Mutational analysis of a nanobody against a Sulfolobaceae glycosyltransferase 2-like domain-containing protein

Target sequence, possibly a single domain of the protein: MVFISVIITAHDRKDYLMQAVDSVLNQTLPKTEYEVIVVKNFDEYTKELEKKGVKVIVTSDKELGKKIVLGAQEAKGDIISLLEDDDLFLPKKLEKIKKIFQKKR

Starting nanobody, numbered sequentially along the chain: EVQLVESGGGLVQAGGSLRLSCAASGSVSNFRMTGWYRQAPGKQRVVVASITSGGSIDYSNSVKGRFTISRDNAKNTVYLQMNSLKPEDTAVYYCWLIPADRLMYWGQGTQVTVSS

Predicted complex (target, then binder):
Amino acid sequence: MVFISVIITAHDRKDYLMQAVDSVLNQTLPKTEYEVIVVKNFDEYTKELEKKGVKVIVTSDKELGKKIVLGAQEAKGDIISLLEDDDLFLPKKLEKIKKIFQKKR
Amino acid sequence: EVQLVESGGGLVQAGGSLRLSCAASGSVSNFRMTGWYRQAPGKQRVVVASITSGGSIDYSNSVKGRFTISRDNAKNTVYLQMNSLKPEDTAVYYCWLIPADRLMYWGQGTQVTVSS
């Protein structure tokens, strides 16, 4: 079973973060097959995200690269997929990623 | 799609040096970040070094001052120079790369074994 970690990074575009998170939570891939990790440099929305089952890392680091590393350190997935807070996943994104990596086994 | 092939691992005595190489092929011209992680048996992965496309470098505290990451953009190859090796550096080392599609790819890994 391939497990996917989605790392969502947020950097001062708070208005879009919840839409990005919702796009990942509304995937055709069953929720038991992936996790969502948000890495952000602000504390707003932490409780709301945790209520949705999202792991949240709050950091003082503003650089995208450092946020990605922080998320990757906590990720348990066989596959790590990134999403920035101003972008969205289409509903079948994770299902397609799983199929690609299963074929390469 | 991206393929990564690590090389340069082996057995070395404590205090020694190794240089790891990672050749990347595929859609890598617009990469965002690349680096190395290691995983010892029964342990979680540890990101040891990273470099961004803009040249910003970061290291884990356990390897700062001993390891140096570098990249040859013309060859799409990233290196890890590992000096002053310790037995606790023993692990499989994987290079990783995040291209424009924002998936993190990694290779099959290369074993590094540091004897005391």

All structures and binding outcomes were computed from models of the complex, and none was measured.

Round 1. The nanobody mutation Y105N, in CDR3, was predicted to be harmful. The tyrosine had only grazed target F101, yet with the smaller, polar asparagine the complex could not be modeled with confidence. An aromatic ring may have mattered more here than that light contact suggested.

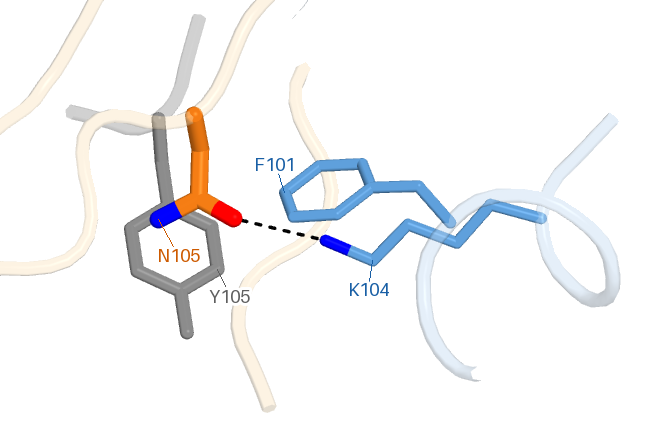
Y105N near target F101 and K104, with the old side chain gray, the new one orange and target residues blue. Dashes in these pictures mark polar contacts in a single prediction; the text follows the consensus of the predictions, so the two can differ.

Round 2. I98N/L103Y/Y105M scored far below the current lead, still the starting design, and gave no reliable pose. In CDR3, I98 had rested against target L82, and L103 against target S81 and I97. Disturbing these largely nonpolar contacts was a plausible cause, but no single mutation could be blamed.

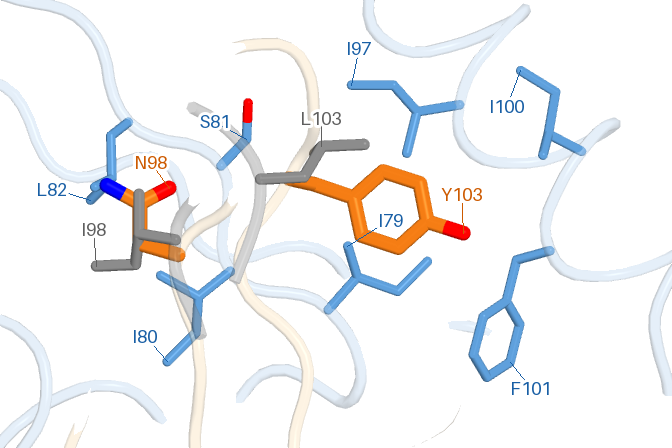
L103Y and I98N with target I79 to L82, I97, I100 and F101.

Round 3. L103T alone was a poorer predicted binder. No dependable pose emerged, perhaps because the shorter, more polar threonine could not replace leucine against target S81 and I97.

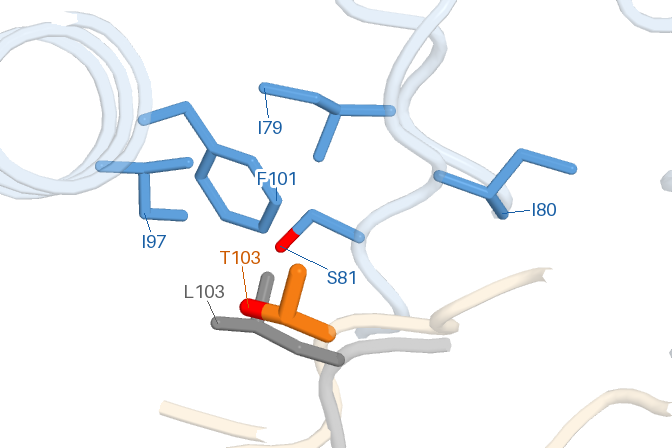
L103T with target I79, I80, S81, I97 and F101.

Round 4. L103G was predicted to bind far worse, again without a trustworthy pose. Removing the side chain cost more than shortening it, consistent with a need for nonpolar bulk beside target I97.

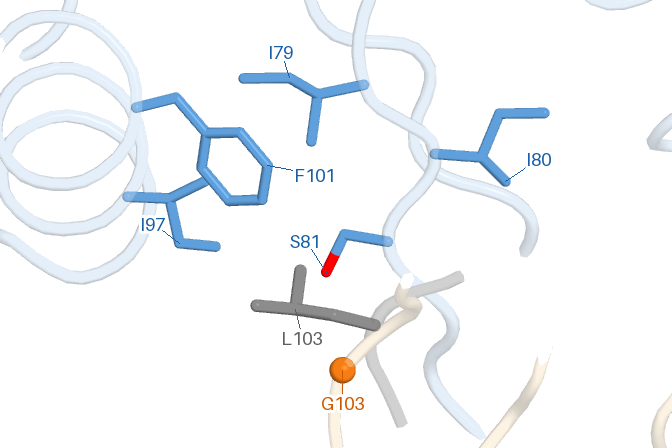
L103G laid onto the earlier design's pose, with target I79, I80, S81, I97 and F101.

Round 5. S50L/Y105F underperformed in silico. S50, in CDR2, had lightly touched target V69, as Y105 had target F101. The variant's placement was too uncertain to show what either new side chain did.

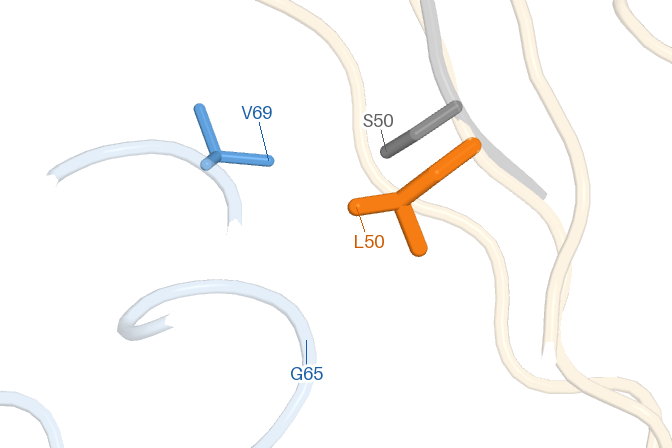
S50L with target G65 and V69.

Round 6. S50L by itself also scored below the current lead. Leucine lay against target G65 and V69, but the backbone of framework V47 lost its hydrogen bond to target Q73. The added bulk may have pushed the nanobody off this helix. The starting design remained the lead.

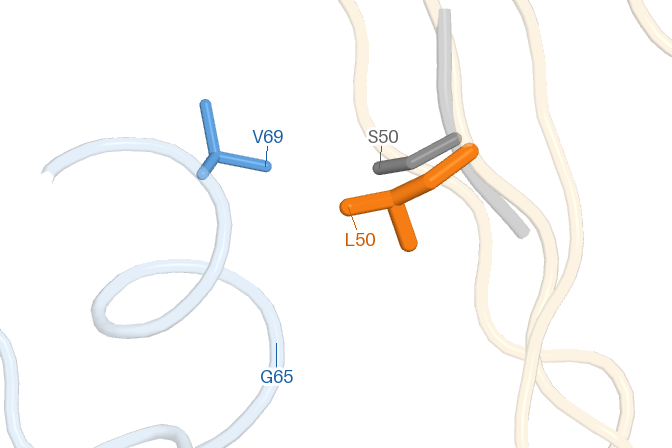
The single mutation S50L beside target G65 and V69.

Round 7. R32K/W96L/I98V was predicted to bind better and became the current lead. In CDR1, K32 kept arginine's salt bridge to target E84 and added contact with target I68. In CDR3, V98 met I68 instead of target L82, and L96 brushed target A72, where tryptophan had made no stable contact. Nanobody M33 reached target V69, while framework Y37 hydrogen-bonded to the V69 backbone and leaned on A72. Framework R45 lost its hydrogen bond to the target G77 backbone. Smaller side chains may have let the helix settle closer, although their contributions were not separated.

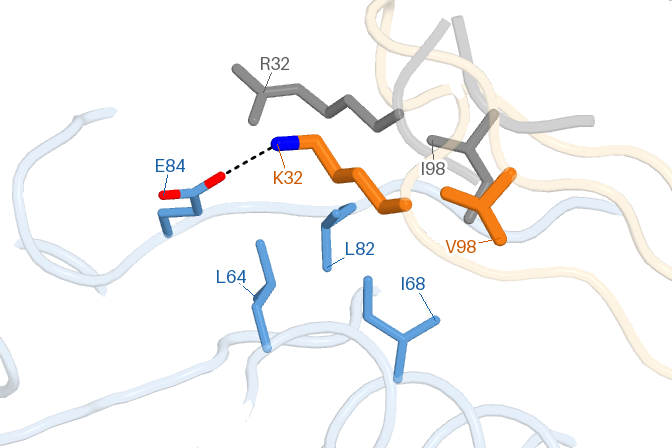
R32K and I98V with target L64, I68, L82 and E84.

Round 8. The CDR2 mutation T52Y was predicted to be harmful. Tyrosine spread across target G65, K66 and V69 but gave up threonine's hydrogen bond to target E63, and nanobody G54 and S56 lost their bonds to E63 too. The ring apparently displaced a polar network worth more than the added surface.

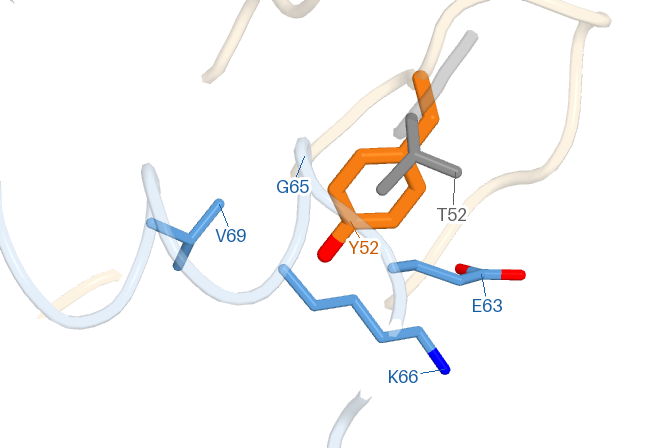
T52Y with target E63, G65, K66 and V69.

Round 9. R102G, in CDR3, outperformed the current lead in silico and replaced it. Glycine kept the backbone-to-backbone hydrogen bond with target L82, while arginine's side-chain contacts, including salt bridges to target E84 and D87, disappeared. Nanobody K32 gained contact with L82. The contacts did not readily explain the gain, though arginine may have crowded K32, which also paired with E84.

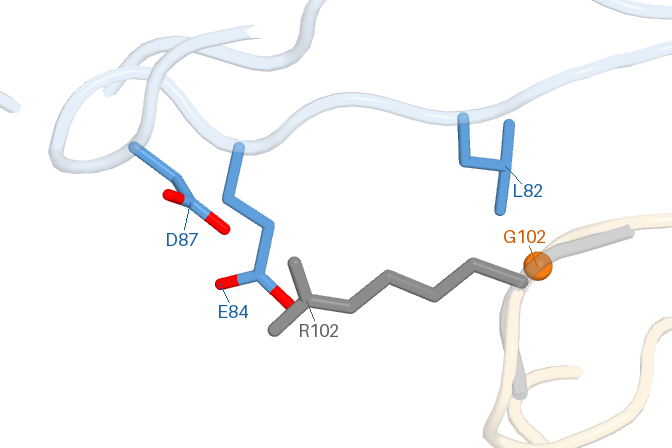
R102G with target L82, E84 and D87.

Round 10. M104V, also in CDR3, was a far poorer predicted binder. Valine retained methionine's backbone hydrogen bond and side-chain contact with target I80, but the pose shifted. Despite new contacts along the target helix, nanobody K32 left target I68 and L82, and nanobody E1 lost its salt bridge to target K104. A flexible, unbranched side chain may have been needed to seat the loop.

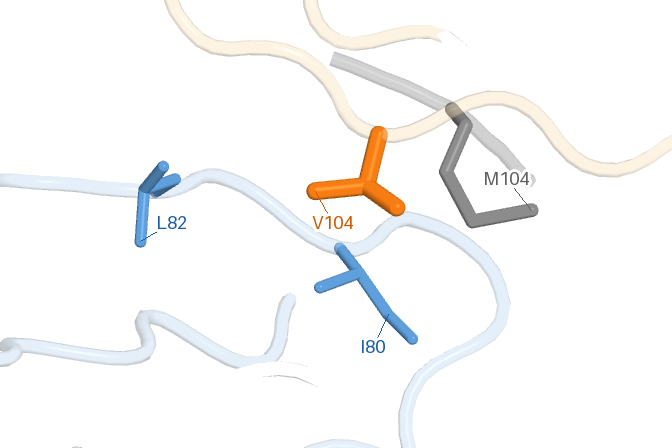
M104V with target I80 and L82.

Round 11. The reversion L96W scored far below the current lead. Leucine had lightly touched target A72 and I80, whereas tryptophan found no lasting partner. The nanobody moved, separating its K32 from target I68 and L82 and its M33 from target V69. The large ring probably obstructed a close fit, suggesting that W96L had contributed in round 7.

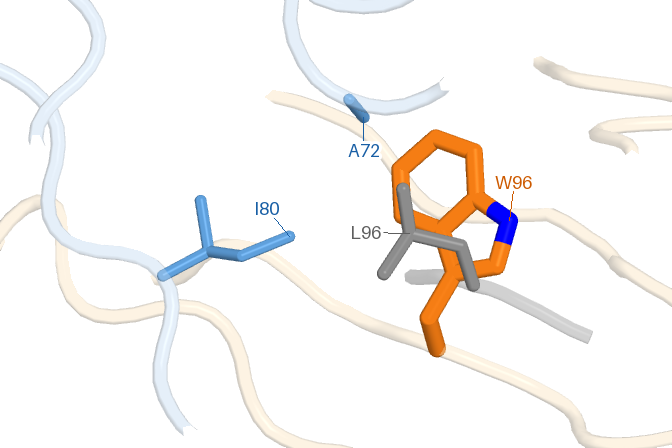
L96W with target A72 and I80.

Round 12. S53G/Y105F was a better predicted binder and was carried forward. Position 53, in CDR2, made no steady contact as either residue, and F105 lay against target I79 and F101 just as tyrosine had in the current lead. The contacts therefore did not explain the gain, and neither mutation could be credited alone. Y105F had also appeared in round 5, but alongside the unfavorable S50L.

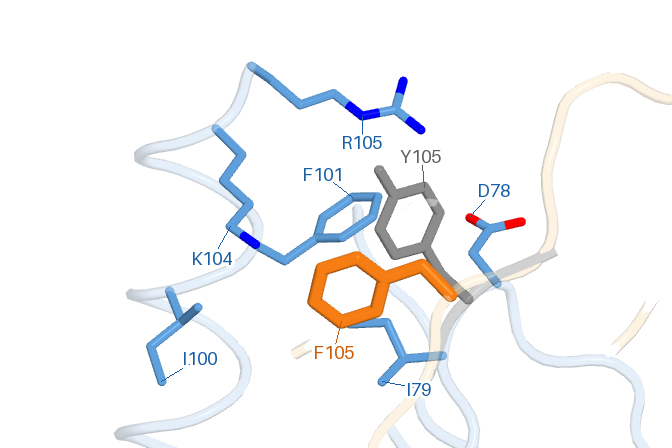
Y105F with target D78, I79, I100, F101, K104 and R105.

Round 13. M104L/F105Y was predicted to bind worse. L104 kept both interactions with target I80 and reached target I68, but Y105 lost phenylalanine's hold on target I79 and F101. The pose shifted, giving nanobody M33 and Y37 new helix contacts while drawing K32 away from target L64, I68 and L82. The resemblance to round 10 hinted at the loss of methionine, although the mutations were not separated.

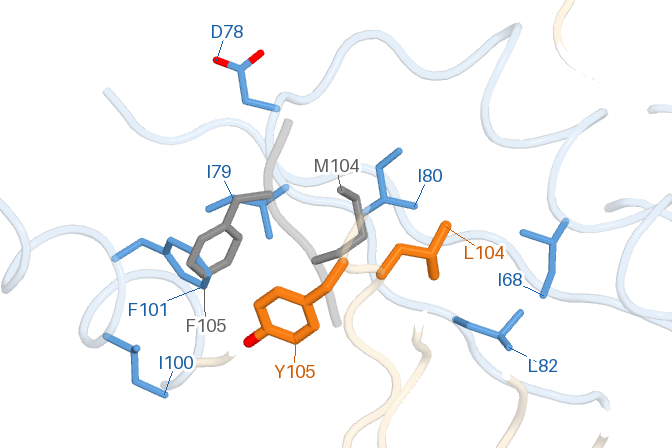
M104L and F105Y with target I68, D78, I79, I80, L82, I100 and F101.

Round 14. S56F/L103Q underperformed by a wide margin in silico. In CDR2, F56 lay against target E63 and K66 but could not reproduce serine's hydrogen bond to E63. Q103 touched target S81 and I97, placing a polar amide in leucine's site, and nanobody G102 lost its backbone bond to target L82. Either mutation could have been responsible.

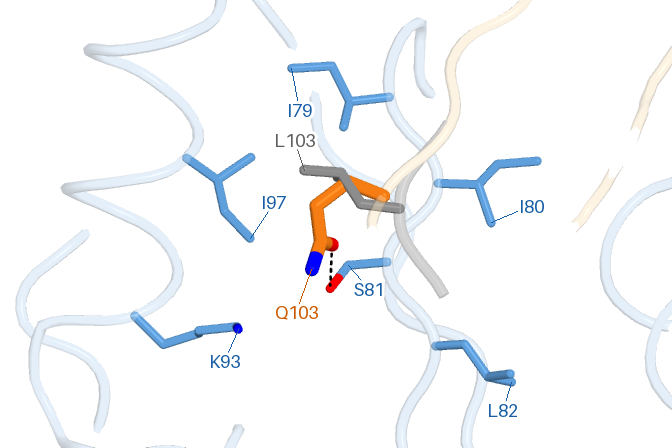
L103Q with target I79 to L82, K93 and I97.

Round 15. M33A, in CDR1, scored above the current lead and took its place. Alanine kept contact with target G65 and I68 but relinquished target V69, which nanobody S50 now met. Nanobody L96 traded target I80 for firmer contact with A72, and F105 reached target I100. Since G65 has no side chain, a methyl group opposite it may have allowed a closer approach to the helix.

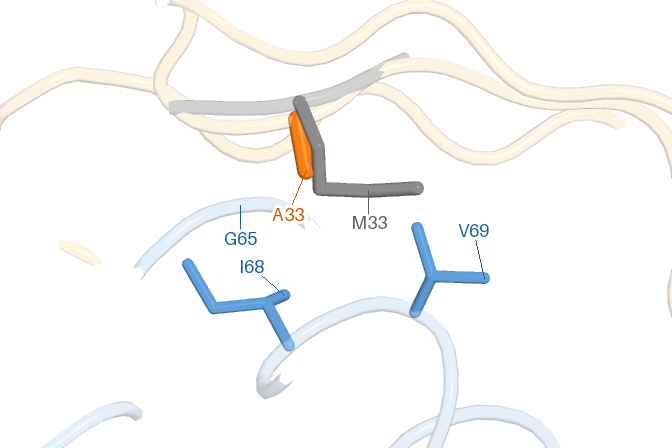
M33A with target G65, I68 and V69.

Round 16. K32L was predicted to be harmless but no improvement, so lysine stayed. Leucine kept contact with target I68 and added target L64 while forfeiting the salt bridge to target E84. Nonpolar contact seemed to compensate for the lost charge pair.

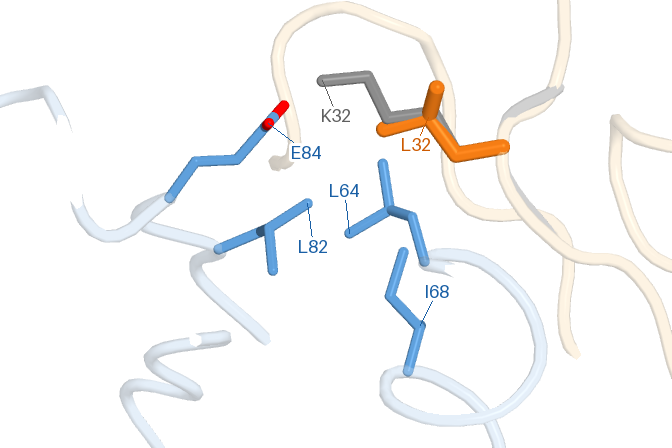
K32L with target L64, I68, L82 and E84.

Round 17. A33E/S56E/G102P was predicted to be very harmful. E33 touched target G65 but not I68. E56 formed a salt bridge with target K66, yet put a negative charge beside target E63, where serine had donated a hydrogen bond. P102 kept the backbone bond to target L82 and rested against that residue, while nanobody K32 lost both target I68 and E84. Poorly placed carboxylates were a plausible cause, but proline could not be excluded.

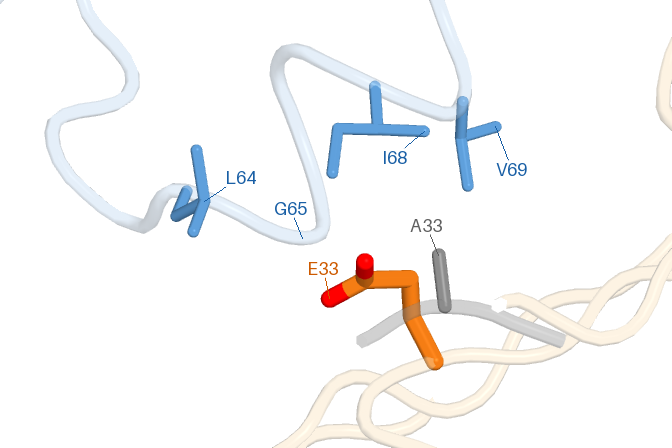
A33E with target L64, G65, I68 and V69.

Round 18. S56N scored about level with the current lead and was not adopted. Asparagine preserved the hydrogen bond to target E63 and added contact with target K66, suggesting that another small, neutral donor could serve here.

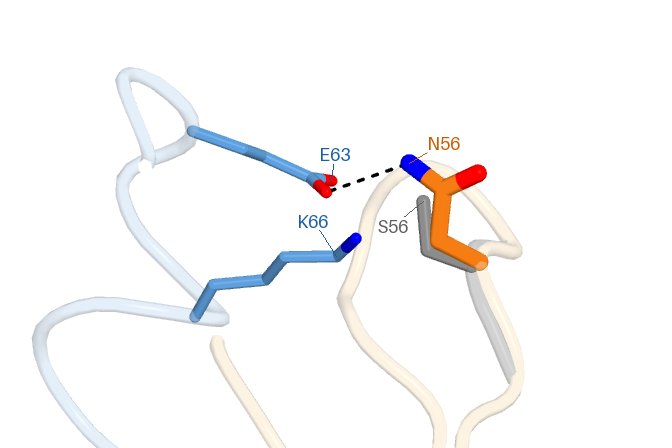
S56N with target E63 and K66.

Round 19. The reversion G102R was a poorer predicted binder, so glycine was retained. Arginine kept the backbone bond to target L82 and restored salt bridges to target E84 and D87, but nanobody F105 lost target I100. As in round 9, these charge pairs brought no net benefit, possibly because accommodating arginine compromised the fit elsewhere.

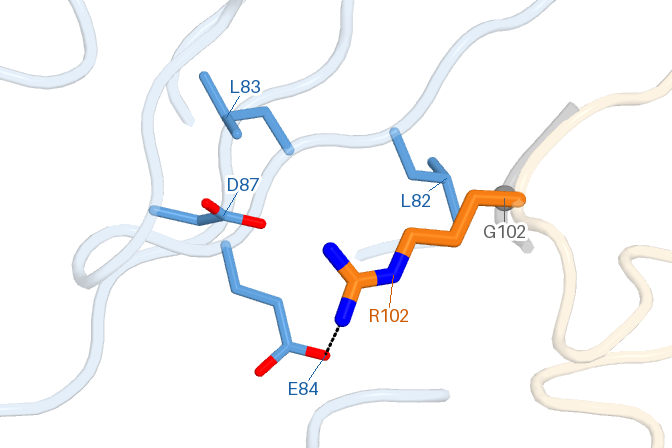
G102R with target L82, L83, E84 and D87.

The best design was that of round 15, carrying R32K/M33A/S53G/W96L/I98V/R102G/Y105F. It had a confidently modeled interface and was predicted to bind far better than the starting nanobody.

Final sequence: EVQLVESGGGLVQAGGSLRLSCAASGSVSNFKATGWYRQAPGKQRVVVASITGGGSIDYSNSVKGRFTISRDNAKNTVYLQMNSLKPEDTAVYYCLLVPADGLMFWGQGTQVTVSS

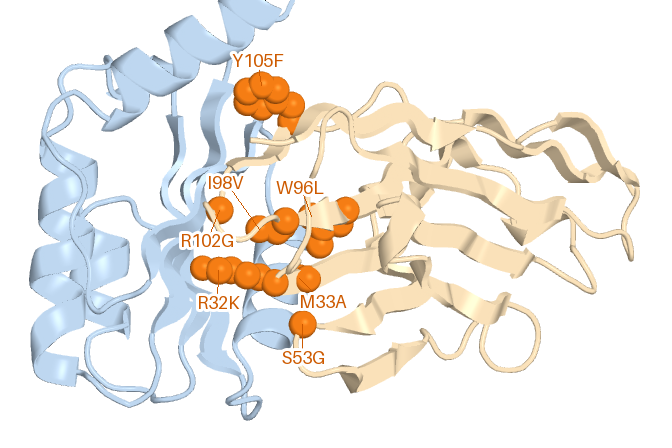
The whole final complex, with the target pale blue, the nanobody pale orange and side chains differing from the start as orange spheres.

Overall, the predictions favored a binder whose CDR3 ran along target D78 to L82, with backbone hydrogen bonds from nanobody positions 102, 104 and 106. They preferred glycine at 102, leucine at 103 against target I97, methionine at 104 against target I80, and an aromatic ring at 105 against target I79, I100 and F101.

Facing the target helix from G65 to Q73, they favored modest side chains: nanobody A33, S50, L96 and V98, supported by framework Y37 and V47. Target E63 was best served by small hydrogen-bond donors, threonine at nanobody 52 and serine or asparagine at 56. Position 32 accepted lysine or leucine against target I68.

The predictions argued against added bulk at nanobody 50, 52 and 96, small or polar residues at 103, valine at 104, asparagine at 105 and, less certainly, acidic residues at 33 and 56. Arginine at 102 was also disfavored despite its salt bridges, suggesting that a close fit mattered more on this surface than extra charge pairs.